The binder covers a long helical face near the N-terminus of the target, microtubule-actin cross-linking factor 1-like from Sinocyclocheilus (the sequence may represent a single domain). The face is largely nonpolar, with charged residues toward its ends, and the 70-residue minibinder lays two helices along it.

Target: MEQMYQNVMSLWHQLHVNMKSVVSWHYLQKDIRNIASWSLDTMRLQAPAERQQTLDNLDAHLSDFLADSRESSLFTPTERRELEREAENCHEHCQTLLVSLETVEKDELASRAYLSELQSIKSHLEDAESRLMRGMQTPHPSTISEVADNAVHIAEQEVRSDQHNYSLY

Starting binder: RKEKLRRQKQEAEEREDDLEDDLAILEEILEESEDGGISKHRIQELIKEYEEFLKLLREVARELRRAIRR

This is the structural model for those sequences.
Amino acid sequence: MEQMYQNVMSLWHQLHVNMKSVVSWHYLQKDIRNIASWSLDTMRLQAPAERQQTLDNLDAHLSDFLADSRESSLFTPTERRELEREAENCHEHCQTLLVSLETVEKDELASRAYLSELQSIKSHLEDAESRLMRGMQTPHPSTISEVADNAVHIAEQEVRSDQHNYSLY
Amino acid sequence: RKEKLRRQKQEAEEREDDLEDDLAILEEILEESEDGGISKHRIQELIKEYEEFLKLLREVARELRRAIRR
């Protein structure tokens, strides 16, 4: 009886250690898959605090896995190191996306400023044309406006094309 | 002594409950796991070991109950 009890309790400890390592491994893998799926679209929709919380959860789950797997027979040192590398890759992936997001947002601001400037020039030309036509009573007020409209449309098409190519990246 | 046997019985019963909880967690993880991964096979083997161990633990608890009565 006593020997059987002690043997069973010792076996319980071994099984529980292995179970903990599988559980912590599972949650670490879920974090890795989630972050690996991030894209620029994902980053635009996330609040920075939510993004940081997810990275903090990854670090906590990695720490738990490394502690739990140290006593477990289910993970080799090579497997443990590979998961450490994958977690570091998640941090690098996030950083790469943040740099790309900054670049895209900067380009979008420059494009909007350029289009705003063209619209301002168009308005000034239309005002000048109107003042000129009223003073001359001549029926050619639309020629300058048509040239300005074409320039704005061409610029808008070029901006849309650049943004489209950027998104396909 | 009988008091030691009662403590051992209580511990065995607590471990039985812990194992049933662990099995529920492992089965949930298995359901979430994708086919063909090393993790699914590893989880299935652990579940099988847990089920075999649960049979042993129930036998120990049964023997402890018998020893306490006589």
């Amino acid at each position: 009886m006593e020997q059987m009890y002690q043997n069973v309790m010792s076996l319980w400890h071994q099984l529980h250690v292995n179970m903990k390592s599988v559980v912590s491994w599972h949650y670490l893998q879920k974090d890795i898959r989630n972050i690996a799926s991030w894209s620029l679209d994902t980053m635009r929709l996330q609040a920075p605090a939510e993004r940081q919380q997810t990275l903090d959860n990854l670090d906590a789950h990695l720490s738990d896995f490394l502690a739990d797997s140290r006593e477990s027979s289910l993970f080799t040192p090579t497997e443990r190191r590979e998961l450490e590398r994958e977690a570091e890759n998640c941090h690098e992936h996030c950083q790469t996306l943040l740099v790309s997001l900054e670049t895209v947002e900067k380009d979008e601001l420059a494009s909007r400023a350029y289009l705003s400037e063209l619209q301002s020039i168009k308005s000034h030309l239309e005002d000048a044309e109107s003042r000129l036509m009223r003073g001359m009573q001549t029926p050619h007020p639309s020629t300058i406006s048509e040239v300005a409209d074409n320039a704005v449309h061409i610029a808008e098409q070029e901006v849309r094309s650049d943004q489209h190519n950027y998104s396909l990246y | 002594r009988k008091e030691k046997l009662r403590r051992q019985k209580q511990e065995a019963e607590e471990r039985e409950d812990d194992l049933e909880d662990d099995l529920a967690i492992l089965e949930e993880i298995l359901e979430e796991s994708e086919d063909g991964g090393i993790s699914k096979h590893r989880i299935q083997e652990l579940i099988k070991e847990y089920e075999e161990f649960l049979k042993l633990l129930r036998e120990v608890a049964r023997e402890l109950r018998r020893a306490i009565r006589r």

Binder helix 1 runs past target Y5, W12, M19 and H26, while helix 2 meets target V8, L11, L15, V22 and W25. All structures are models, and every statement about binding is a prediction drawn from them, with nothing measured. Each variant carries one binder substitution and is compared with the reference, the best design up to that point.

## Variant 1: position 32

The predicted consequence of E to S at position 32 is preserved binding. In helix 1, binder E32 donates or accepts a hydrogen bond with target H26 and forms a salt bridge with target K30. Serine, short and uncharged, only grazes H26, suggesting that these polar links add little. The reference is unchanged.

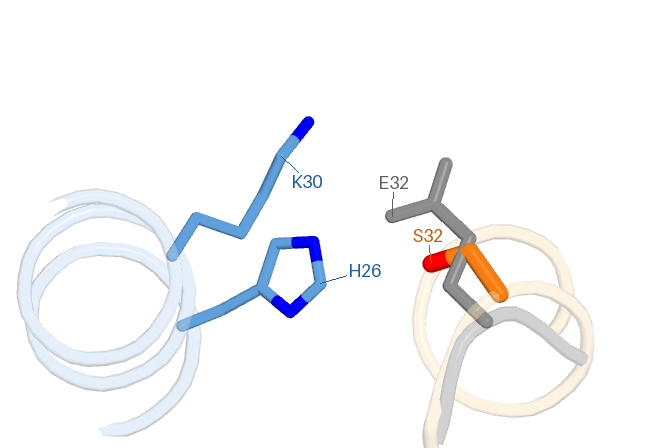
E to S at position 32 beside target H26 and K30, with the old side chain gray, the new one orange and target residues blue. Only one of the repeated predictions is pictured each time, with dashes for its possible hydrogen bonds; only those that persist from model to model count as bonds in the text.

## Variant 2: position 26

Computed against the reference, L to G at position 26 is flat for binding. Leucine rests against target M19, which glycine scarcely reaches. Binder I25 also leaves M19 and R42 loses its hydrogen bond to the target L74 backbone, but binder I38 and R42 gain target W25, and Y50 bonds to the target H16 backbone. These gains may offset the losses. L26 stays.

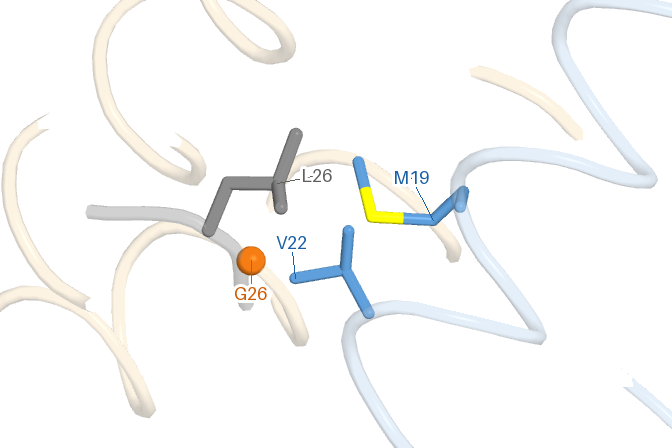
L to G at position 26, with target M19 and V22.

## Variant 3: position 8

Q to F at position 8 rates as neutral for predicted binding. Glutamine hydrogen-bonds to target E2 and lies against Y5. Phenylalanine touches both but cannot form that bond, and binder E63 loses target M1. Added nonpolar contact plausibly balances the lost interactions, and Q8 is retained.

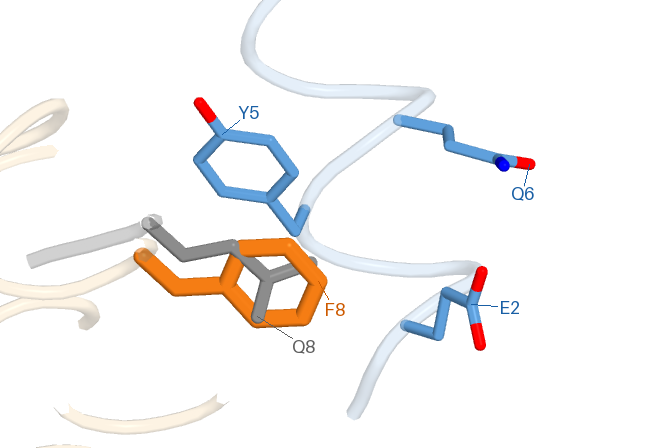
Q to F at position 8, with target E2, Y5 and Q6.

## Variant 4: position 32

E to G at position 32 is expected to preserve binding. The links to target H26 and K30 disappear and glycine makes no stable contact, while binder V60 gains target Y5 and I43 loses target V22. As with serine, the glutamate appears dispensable, perhaps because water competes for such polar partners. The reference stands.

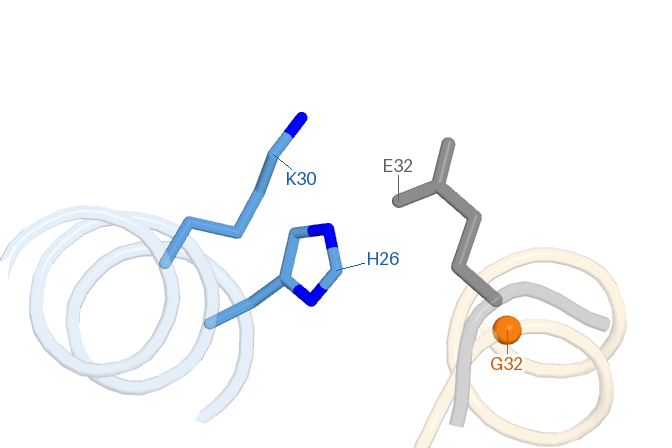
Target H26 and K30 around E to G at position 32.

## Variant 5: position 11

Relative to the reference, E to D at position 11 computes as flat for binding. The shorter acid keeps the hydrogen bond to target Y5 but no longer lies against M9. Binder I29 and V60 gain target V22 and Y5, respectively, and E32 loses its salt bridge. Either acid seems able to serve the tyrosine hydroxyl, and E11 remains.

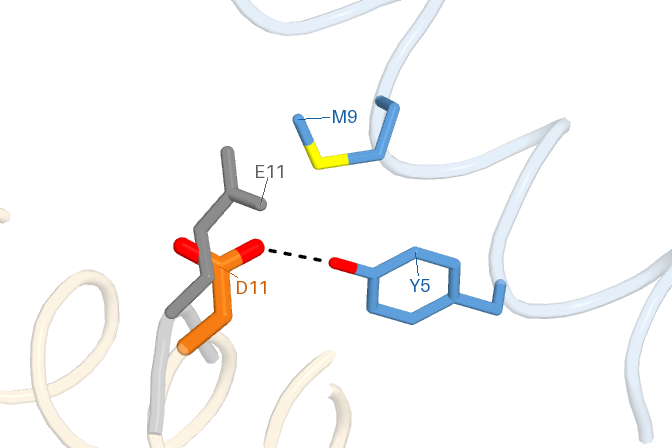
E to D at position 11, with target Y5 and M9.

## Variant 6: position 53

The prediction for F to W at position 53 is neutral. In helix 2, phenylalanine occupies a hydrophobic patch formed by target V8, L11, W12 and L15. Tryptophan retains all but V8, while binder V60 gains target Y5. The patch appears to accept a larger ring without rewarding it, so F53 is kept.

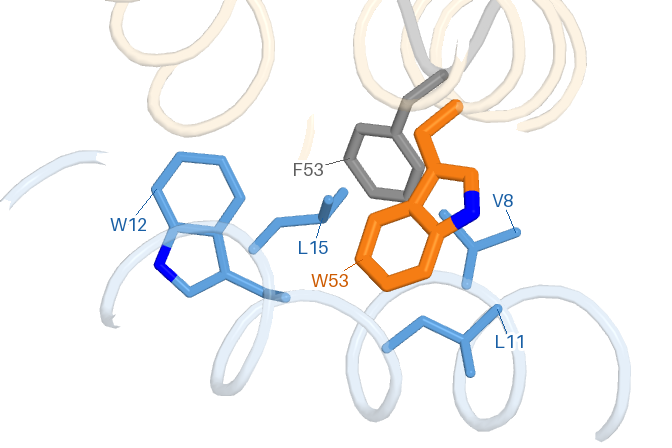
F to W at position 53, with target V8, L11, W12 and L15.

## Variant 7: position 4

The modelled consequence of K to E at position 4 is unchanged binding. Lysine, near the start of helix 1, forms a salt bridge with target E2, whereas glutamate has no persistent partner. Tolerance of a charge reversal suggests that this peripheral pair contributes little. The substitution is not adopted.

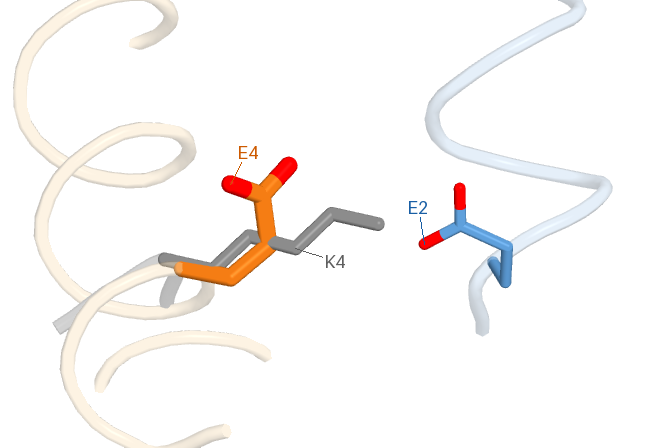
K to E at position 4, with target E2.

## Variant 8: position 4

K to I at position 4 computes as level with the reference for binding. The salt bridge to target E2 is again lost, and isoleucine settles on no nonpolar surface in exchange. The position seems largely indifferent to side-chain chemistry, and K4 stays.

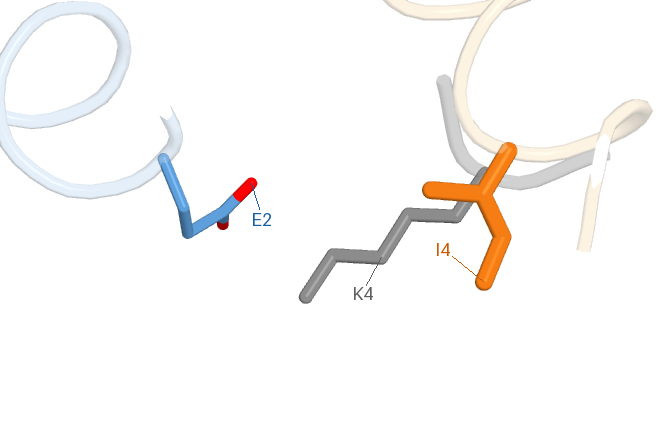
Target E2 near K to I at position 4.

## Variant 9: position 50

Y to A at position 50 is a predicted winner for binding the target. Tyrosine, in helix 2, contacts target L15 and M19 and hydrogen-bonds to the L15 backbone. Alanine gives up the bond yet still touches both residues. Helix 1 also adjusts: binder L19 moves from target W12 to M19, and binder I25 from target M19 to V23. One inference is that the bulky ring keeps the helices from seating well around M19. This variant becomes the reference.

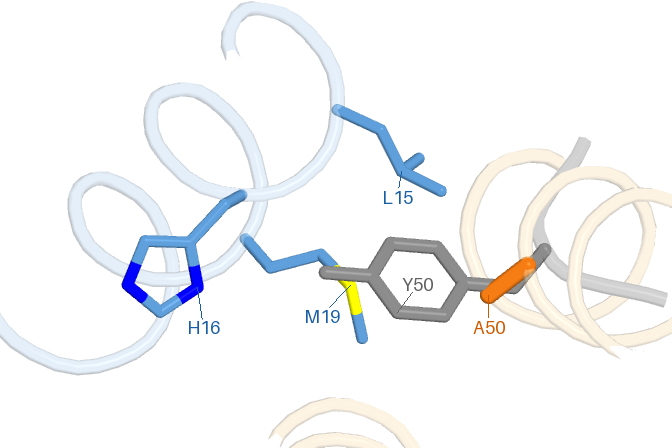
Y to A at position 50, with target L15, H16 and M19.

## Variant 10: position 60

V to E at position 60 is predicted to preserve binding. Valine contacts target M4 and V8, whereas glutamate lies against Y5. Binder Q8 and R15 gain hydrogen bonds involving backbone with target Y5 and W12, while binder E32, R42 and L64 lose packing against target H26, L74 and M1, respectively. The changes may cancel, and V60 is retained.

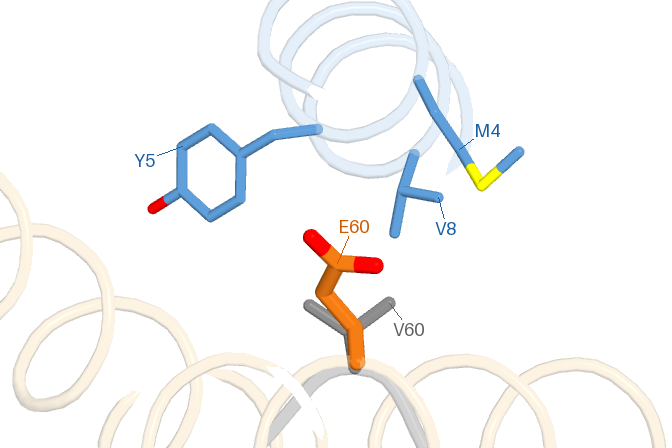
V to E at position 60, with target M4, Y5 and V8.

## Variant 11: position 32

Against the reference, the computed outcome of E to N at position 32 is flat for binding. Asparagine is polar but shorter, and maintains none of the glutamate's contacts with target H26 and K30. Binder R42 also slips from target L74. Position 32 thus appears permissive in the A50 background too. E32 stays.

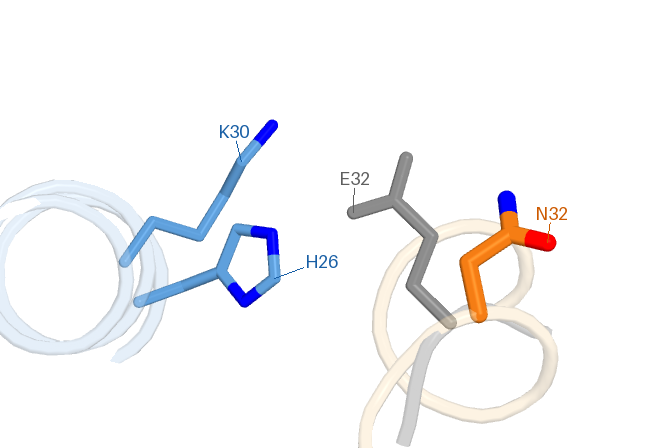
E to N at position 32, with target H26 and K30.

## Variant 12: position 50

A to G at position 50 counts as neutral for modelled binding. Without the methyl group, contact with target L15 and M19 becomes marginal, and binder E32 and R42 lose packing against target H26 and L74. This suggests that alanine's advantage over tyrosine comes from removing bulk more than from its own contacts. A50 is kept.

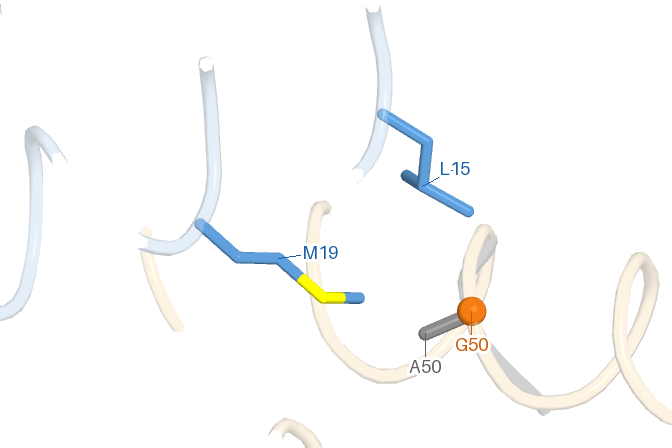
A to G at position 50, with target L15 and M19.

## Variant 13: position 25

The expected consequence of I to V at position 25 is preserved binding. Both branched side chains in helix 1 meet target V23, so isoleucine's extra carbon seems unnecessary for that contact. The reference is unchanged.

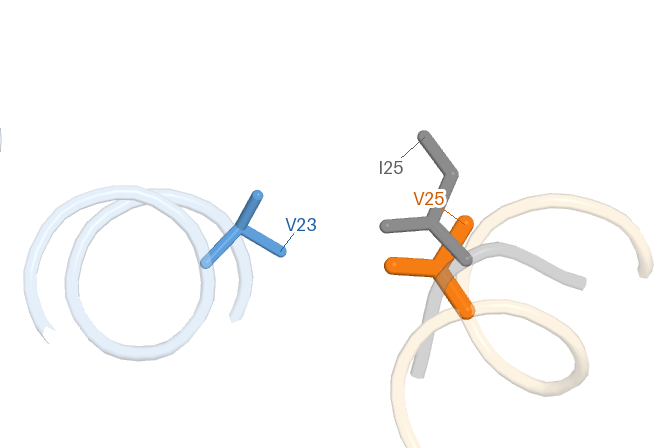
I to V at position 25, with target V23.

## Variant 14: position 11

Computed against the reference, E to H at position 11 leaves binding level. Glutamate hydrogen-bonds to target Y5, which histidine only brushes, and binder R42 loses packing against target L74. The bond that aspartate preserved therefore appears optional. E11 remains.

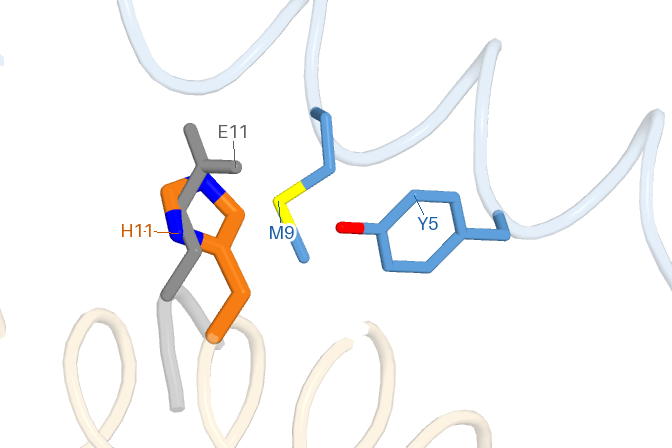
Target Y5 and M9 beside E to H at position 11.

## Variant 15: position 25

I to E at position 25 rates as a winner for predicted binding. Glutamate retains the contact with target V23 and adds a salt bridge to target K20. Binder Q8 and R15 gain hydrogen bonds involving backbone with target Y5 and W12, and E11 regains target M9, while binder E32, R42 and V60 lose packing against target H26, L74 and M4.

Because valine also meets V23 without benefit, the charge is a plausible cause: glutamate can cover V23 with its methylenes and offer its carboxylate to the lysine. The distant changes may also contribute. E25 joins A50 in the new reference.

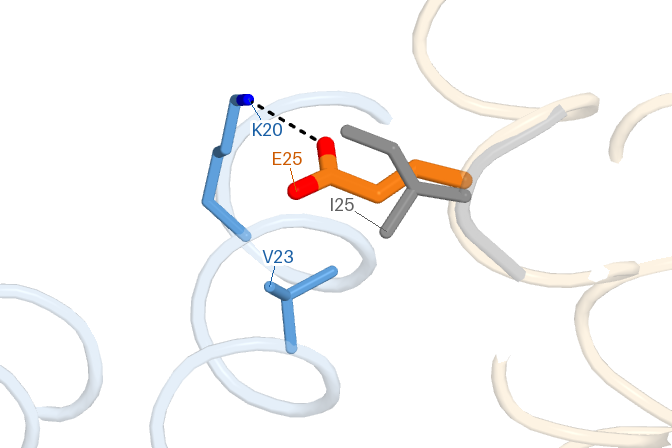
I to E at position 25, with target K20 and V23.

## Variant 16: position 39

The predicted consequence of S to M at position 39 is strengthened binding. Serine, early in helix 2, touches only target W25. Methionine reaches both W25 and the loop residue F75, and a flexible, sulfur-containing chain suits such aromatic surfaces. Binder E32 regains packing against target H26 but loses its K30 salt bridge, and binder L19 and L46 lose target L15 and V22. The added nonpolar contact probably outweighs these losses. M39 is carried forward.

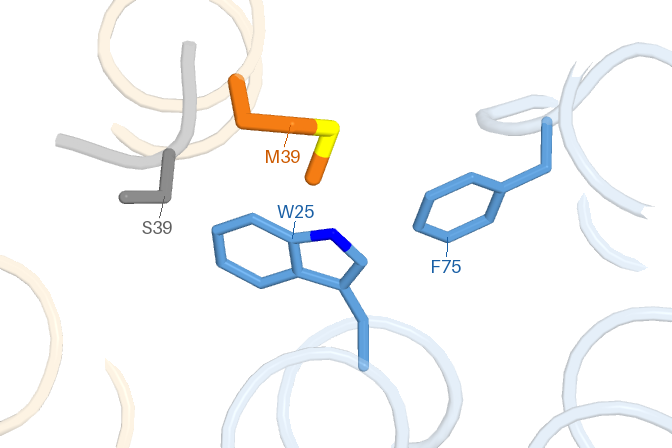
S to M at position 39, with target W25 and F75.

## The best design and the target's preferences

The best design combines Y to A at position 50, I to E at position 25 and S to M at position 39. It is predicted to bind far better than the starting binder, with a confidently modelled interface.

Final binder: RKEKLRRQKQEAEEREDDLEDDLAELEEILEESEDGGIMKHRIQELIKEAEEFLKLLREVARELRRAIRR

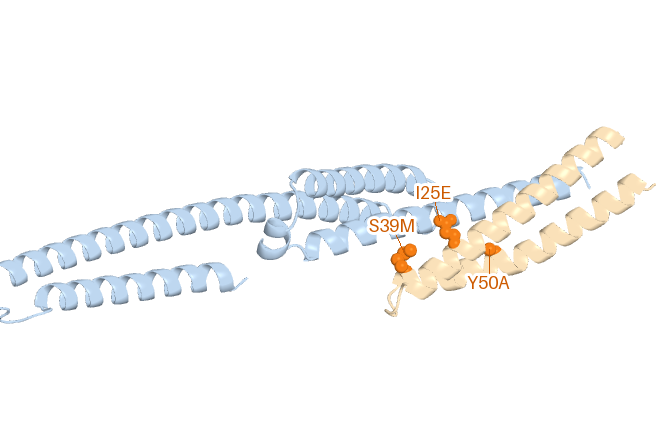
The final complex, with the target pale blue, the binder pale orange and side chains that differ from the start shown as orange spheres.

The predictions favor nonpolar coverage of the target's helical face. Binder F53 occupies the V8, L11, W12 and L15 patch, where tryptophan also serves. Binder L19, L23, L26 and L46 gather around target M19, I29 and I43 cover V23 and V22, and V60 and L64 meet Y5. Most of these positions were not varied, and 26 and 60 each tolerate a substitution, so their individual importance is uncertain.

The clearest predicted preferences are a small side chain at binder position 50, a long nonpolar one at 39 that reaches target W25 and F75, and glutamate at 25, beside target V23 and K20. The K20 salt bridge is not among the final model's contacts, so its role remains tentative. The models argue against tyrosine at 50, and against relying on polar contacts from positions 4, 8, 11 and 32, each of which can be given up with little change in predicted binding.